# Editing a nanobody against a DUF1805 domain protein

The target is a DUF1805 domain-containing protein from a Lentisphaerota bacterium: MEIITVGGKQFTSYRIPFSGCNLLFISGETGALGCGYFSLEAANKFGHALAIVSGVNSFHDMMSAEVKACSEKAVEMGVTVGMSGAEALLKMN

The starting nanobody, numbered sequentially rather than by an antibody scheme: EVQLVESGGGLVQAGESLRLSCAASGSISNIVSMGWYRQPPGKQREGVAAIFRDVGEIYAESVKGRFAISKANAKNTVYLQMNSLRPEDTAVYYCKVLLFGTEYWGQGTQVTVSS

The predicted pose of the binder on its target:
Amino acid sequence: MEIITVGGKQFTSYRIPFSGCNLLFISGETGALGCGYFSLEAANKFGHALAIVSGVNSFHDMMSAEVKACSEKAVEMGVTVGMSGAEALLKMN
Amino acid sequence: EVQLVESGGGLVQAGESLRLSCAASGSISNIVSMGWYRQPPGKQREGVAAIFRDVGEIYAESVKGRFAISKANAKNTVYLQMNSLRPEDTAVYYCKVLLFGTEYWGQGTQVTVSS
């Protein structure tokens, strides 16, 4: 668990080692940015704001990567496919 | 199609400064982010700094307070000002530009910091 700062705001970041790779997740108060291992199906079922980036190996990568998909709640908060992970985090929080 | 031209690398002594620049040319619209990665000898490439369209900047913890990223909007050019350089900053530095849907990478510029 590690604290990171984006746009002057703090987020809690998680790295979970798994089968030779890392699951990466960055959590805010009301929305989160997840690596490609995370599914939007649950987020949409429970009304959670979640955006997905892929091809990432670090939290810097996650923030610099392009959102590939996002939940319905994330869309309502202003997230769009193609924006940076950093912008998506701020839009959702 | 976009081309990235990096410059400013070289050999310097510890405590000195360098300024890297990366000019993006070609048909440029909707730049999402611009930034710098580095690959130290024998290590994996790591993020150094990035500047975002509407968010500001991020920095790797190891360079905060020493490095500053900036851009010249009219020239589609990003700069990395590197102050108080240390031997551990020795690496090939790569420019990365994220244009909607596509990542572009420079060929890299060597920065070597000696004692």

All structures and outcomes below are computed predictions, not measurements.

## 1. T102E

The starting nanobody is our first reference. Its T102, in CDR3, only grazes target E66. We score T102E, and the predicted verdict is neutral.

The glutamate also just grazes E66. Two acids could repel each other, but these probably meet too loosely for charge to matter.

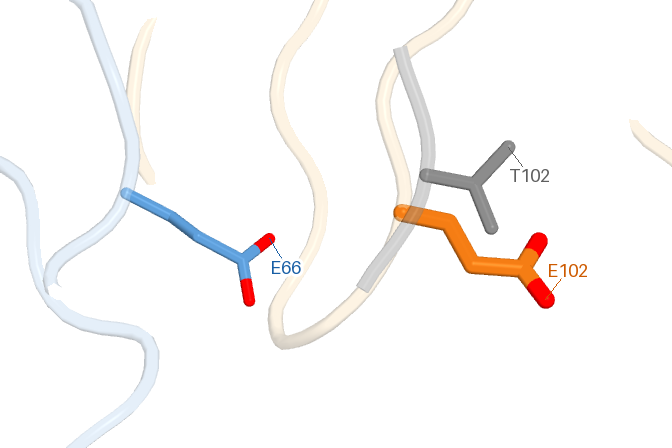
T102E beside target E66, with the old side chain in gray, the new one in orange and the target in blue. Only one of the repeated predictions is pictured each time, with dashes for its possible hydrogen bonds; the discussion ignores those that don't recur across predictions.

## 2. K96A

Binder K96, in CDR3, makes only light contact with target S64. If the reference is edited by K96A, it is predicted to bind far less strongly.

No reliable binding arrangement emerges. So faint a contact does not explain the loss, though the lysine may support the loop or supply a useful positive charge.

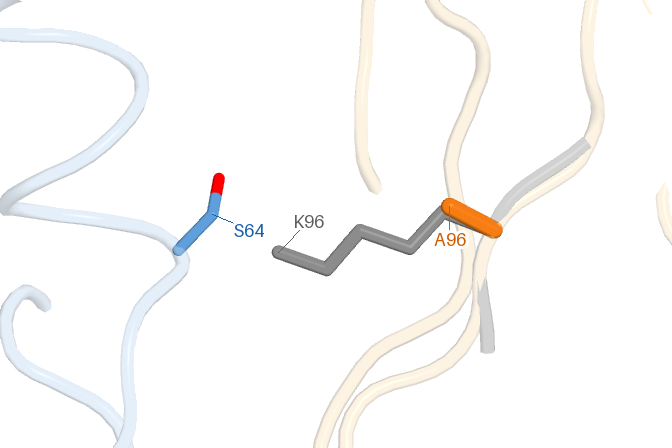
K96A near target S64, with the variant laid onto the reference's pose.

## 3. D54E

Binder D54, in CDR2, has no consistent contact with the target. D54E probably leaves the binder holding about as tightly, by the prediction.

The longer side chain brushes target L90. Keeping the charge and adding so little contact apparently changes little.

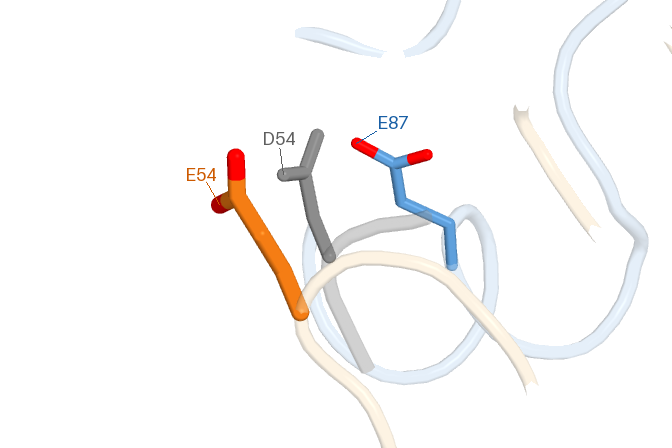
D54E near target E87.

## 4. V55L

Binder V55, in CDR2, rests against A86, E87 and L90 on a target helix. When V55L is introduced, the modelled complex is far weaker.

The variant cannot be placed on the target with confidence. Both residues are hydrophobic, so shape is the likely problem: leucine is longer and branches farther from the backbone.

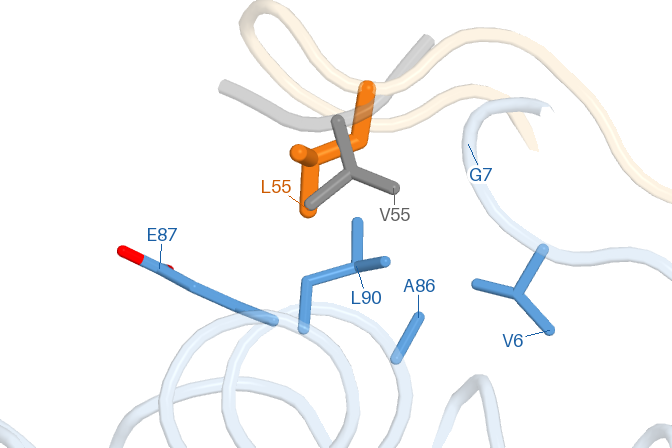
V55L with target V6, G7, A86, E87 and L90.

## 5. F52H

Binder F52, in CDR2, lies against target M63, S64, S84 and A86. We score F52H, and the predicted verdict is a large loss.

Again the binding arrangement is uncertain. Histidine keeps a flat ring but adds polar nitrogens, which may be costly to bury here without hydrogen-bond partners.

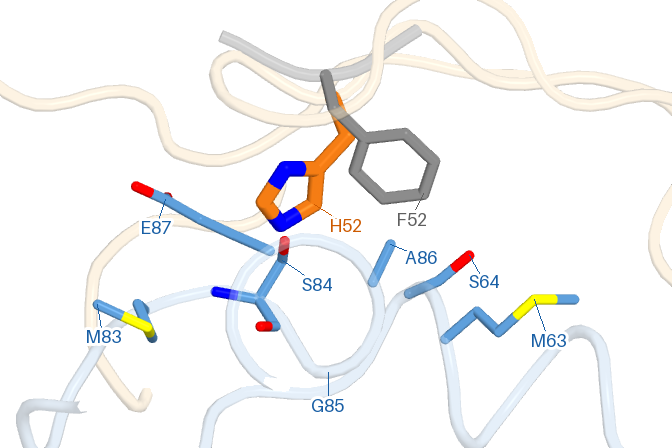
F52H laid onto the reference's pose, with target residues including M63, S64, S84 and A86.

## 6. G56I

Binder G56, in CDR2, makes no lasting contact with the target. With the edit G56I, the binder is expected to bind less strongly.

The isoleucine reaches target E87 and L90, and binder R53 now touches E87, but binder V55 loses its hold on A86, E87 and L90. The new bulk, or the loss of glycine's flexibility, seems to reshape the loop. New contacts can cost more than they bring if they displace a neighbour.

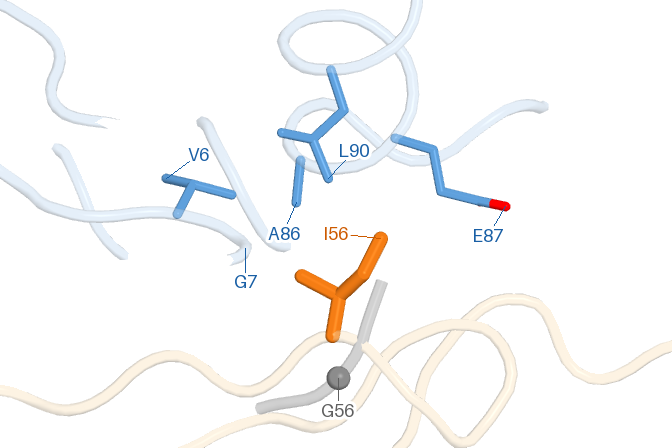
G56I with target V6, G7, A86, E87 and L90.

## 7. L98R

Binder L98, in CDR3, leans on target E66. L98R probably leaves the binder holding far less tightly, according to the prediction.

No dependable placement is found. Although arginine could in principle pair with E66, its long, charged side chain may fit poorly where a nonpolar one sat.

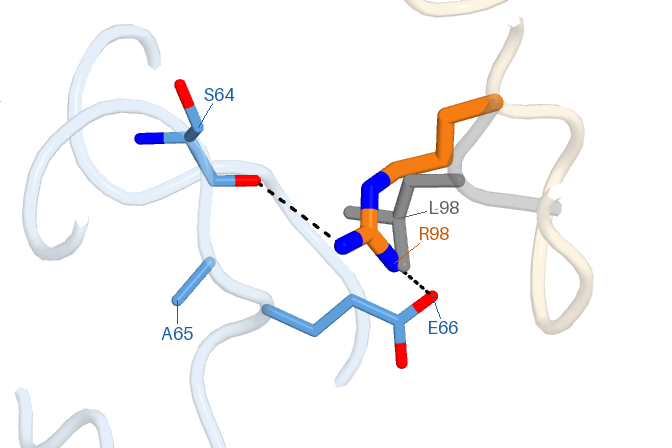
L98R with target S64, A65 and E66.

## 8. F52V

The reference still has F52 against target M63, S64, S84 and A86. When F52V is introduced, the modelled complex is tighter, and this design becomes the reference.

Of those residues, valine keeps only S64. However, binder S33 in CDR1 now sits against S64 and hydrogen-bonds to its backbone. Removing the ring plausibly lets the surfaces settle together. Taken with F52H, this suggests a preference for a compact, nonpolar side chain.

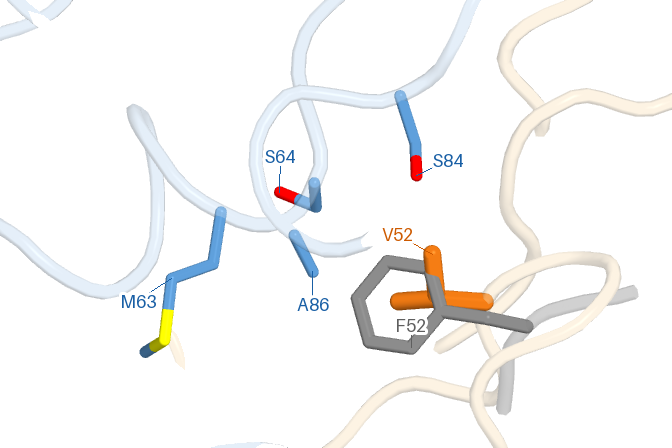
F52V with target M63, S64, S84 and A86.

## 9. L99V

Binder L99, in CDR3, only skims target E66. We score L99V against the new reference, and the predicted verdict is neutral.

Valine skims E66 too. With so little contact, exchanging one hydrophobic side chain for another presumably has little to alter.

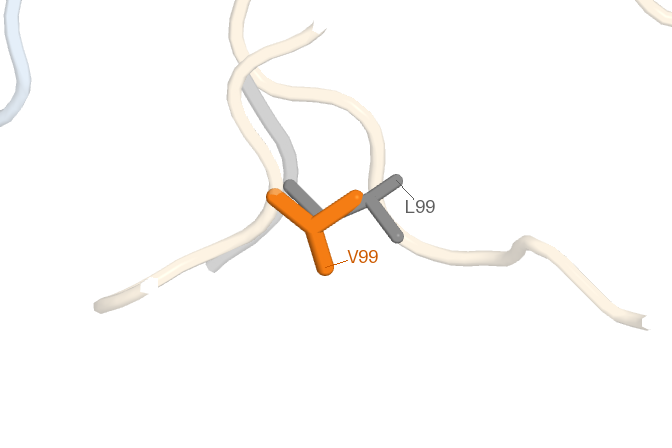
L99V, with no target residue close enough to be drawn.

## 10. I58F

Binder I58, in CDR2, nestles against target H60 and M63. If we make the edit I58F, binding is predicted to be less strong.

The ring keeps M63 and reaches target V6 and A86, but gives up H60. Its wider reach apparently does not make up for isoleucine's fit at H60 and M63.

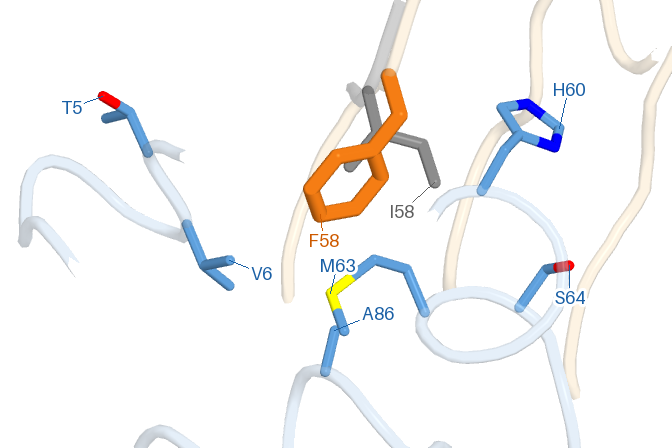
I58F with target residues including V6, H60, M63 and A86.

## 11. D54T

In the current reference, binder D54 lies near target E87, which is also negative. D54T probably leaves the binder much less tightly bound, by the prediction.

Threonine touches E87 and hydrogen-bonds to it, which looks favourable locally. Elsewhere, binder S33 loses its packing with target S64, and framework residue Y37 loses its packing with target H60. The whole binder may have shifted. Since D54E is tolerated, an acid here could help maintain the loop or its orientation.

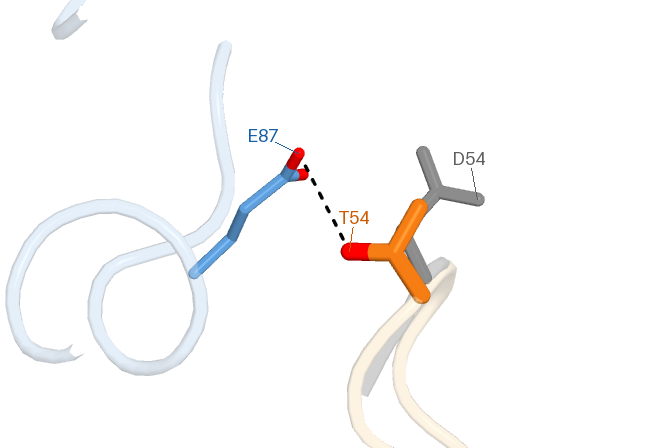
D54T beside target E87.

## 12. L98F

Binder L98 now rests on target A65. When L98F is introduced, the modelled complex is about as tight as before.

Phenylalanine covers both A65 and E66, while binder F100 loses contact with target G82. The gain and loss may cancel, and the position evidently has room for a larger nonpolar group.

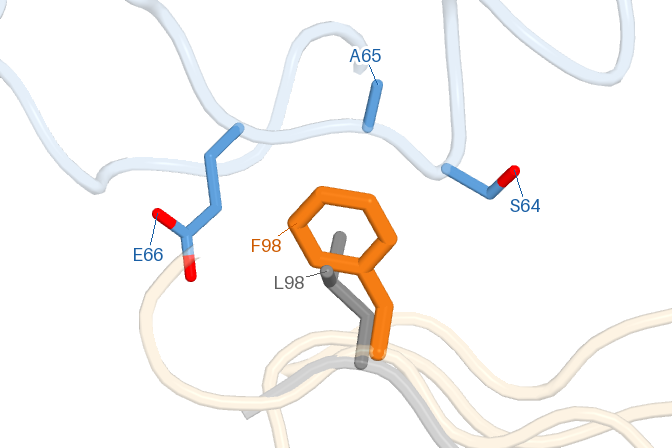
L98F with target S64, A65 and E66.

## 13. L98G

The reference retains L98 against target A65. We score L98G, and the predicted verdict is a loss.

Glycine makes no consistent contact. Binder F100 now touches target E66 and hydrogen-bonds to it through its own backbone, but that seems insufficient compensation. The results for arginine, phenylalanine and glycine together suggest that position 98 needs nonpolar bulk.

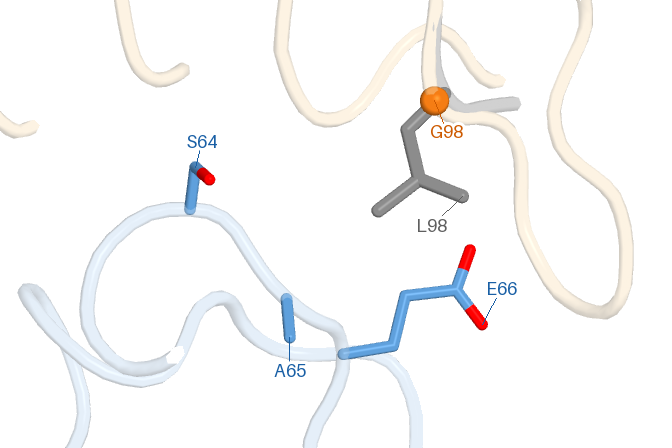
L98G with target S64, A65 and E66.

## 14. I58T

Binder I58 still sits against target H60 and M63. If the reference is edited by I58T, it is expected to bind much less strongly.

The prediction settles on no trustworthy arrangement. Threonine branches like isoleucine but is shorter and polar, so it probably covers this patch poorly. Alongside I58F, this implies that both shape and hydrophobicity matter.

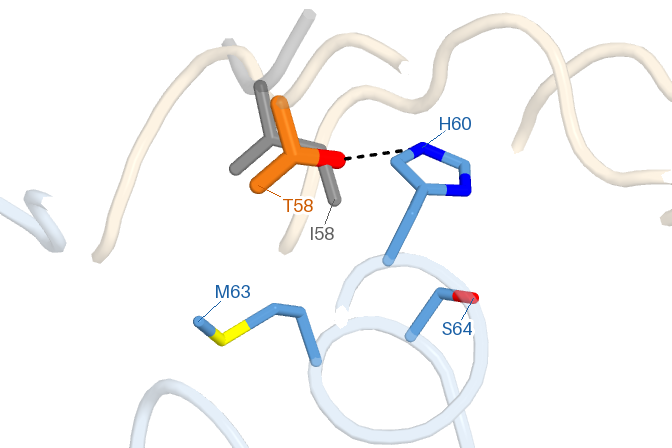
I58T with target H60, M63 and S64.

## 15. A50S

Binder A50, in CDR2, makes glancing contact with target H60. A50S probably loosens the binder's hold, the prediction indicates.

Serine presses against H60 and hydrogen-bonds to it through both side chain and backbone. Binder Y37 gains a hydrogen bond to target S64, and binder I58 also touches S64. These added contacts do not explain the loss, though stripping water from the hydroxyl could cost more than its bonding repays.

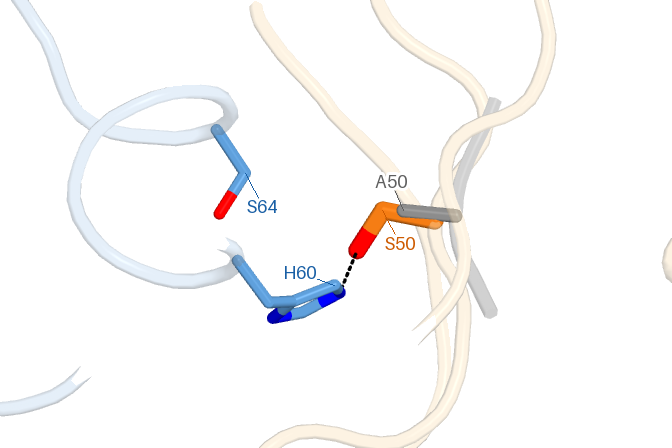
A50S with target H60 and S64.

## 16. L99Q

Binder L99 remains at the fringe of target E66. When L99Q is introduced, the modelled complex is tighter, and this design becomes the reference.

Glutamine itself still only skims E66. Binder R53 gains a hydrogen bond to the backbone of target G82, while binder F100 gives up its contact with G82 and bonds to E66 through its own backbone. The benefit is probably indirect: a polar residue may let CDR3 settle differently, where valine changes little.

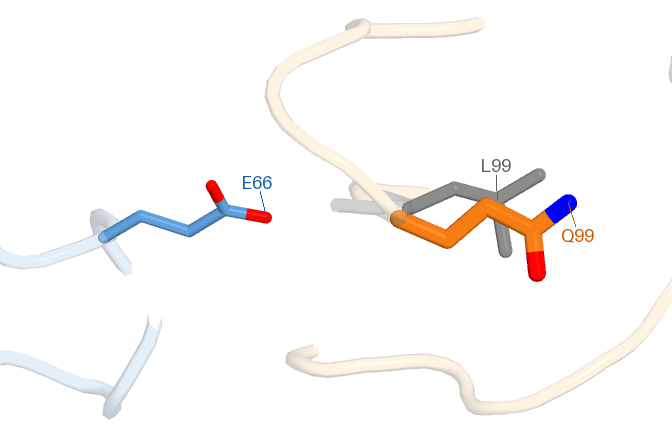
L99Q near target E66.

## The best design and what the target wants

The best design carries F52V/L99Q. It is predicted to bind far better than the starting nanobody, and its interface is modelled with confidence.

Its sequence is: EVQLVESGGGLVQAGESLRLSCAASGSISNIVSMGWYRQPPGKQREGVAAIVRDVGEIYAESVKGRFAISKANAKNTVYLQMNSLRPEDTAVYYCKVLQFGTEYWGQGTQVTVSS

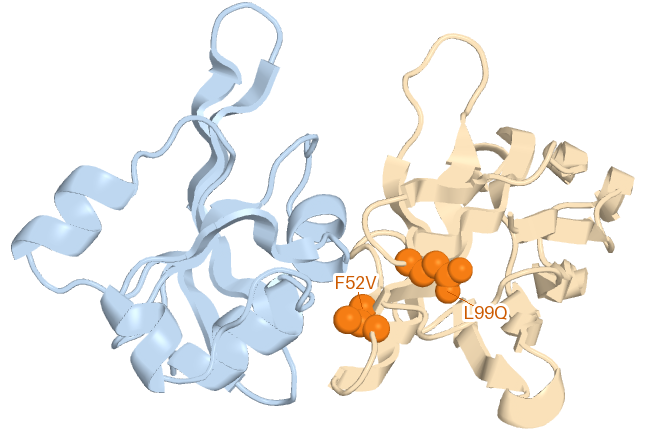
The whole final complex, with the target in pale blue, the binder in pale orange and the F52V/L99Q side chains as orange spheres.

The predictions favor closely fitting nonpolar side chains in CDR2: valine at 52 against target S64, valine at 55 against A86, E87 and L90, and isoleucine at 58 against H60 and M63. In CDR3, position 98 suits leucine or phenylalanine against target A65 and E66, and position 99 does best with glutamine among the residues tried.

Hydrogen bonds complete the modelled interface. Binder S33 and R53 bond to the target backbone at S64 and G82 respectively, and the backbone of binder F100 and G101 bonds to E66. Binder Y37 bonds to target D61 and rests on H60, while binder V32 lies against E66 and S84. None of these binder residues is edited here, so their individual worth is untested.

The predictions also favor keeping binder A50, G56, K96 and an acid at 54, although they make little direct contact. They disfavor extra bulk at 55, 56 or 58, the polar replacements tried at 50, 52, 58 and 98, and removing the side chain at 98. Against this target, an added contact appears worthwhile only if the rest of the binder still fits.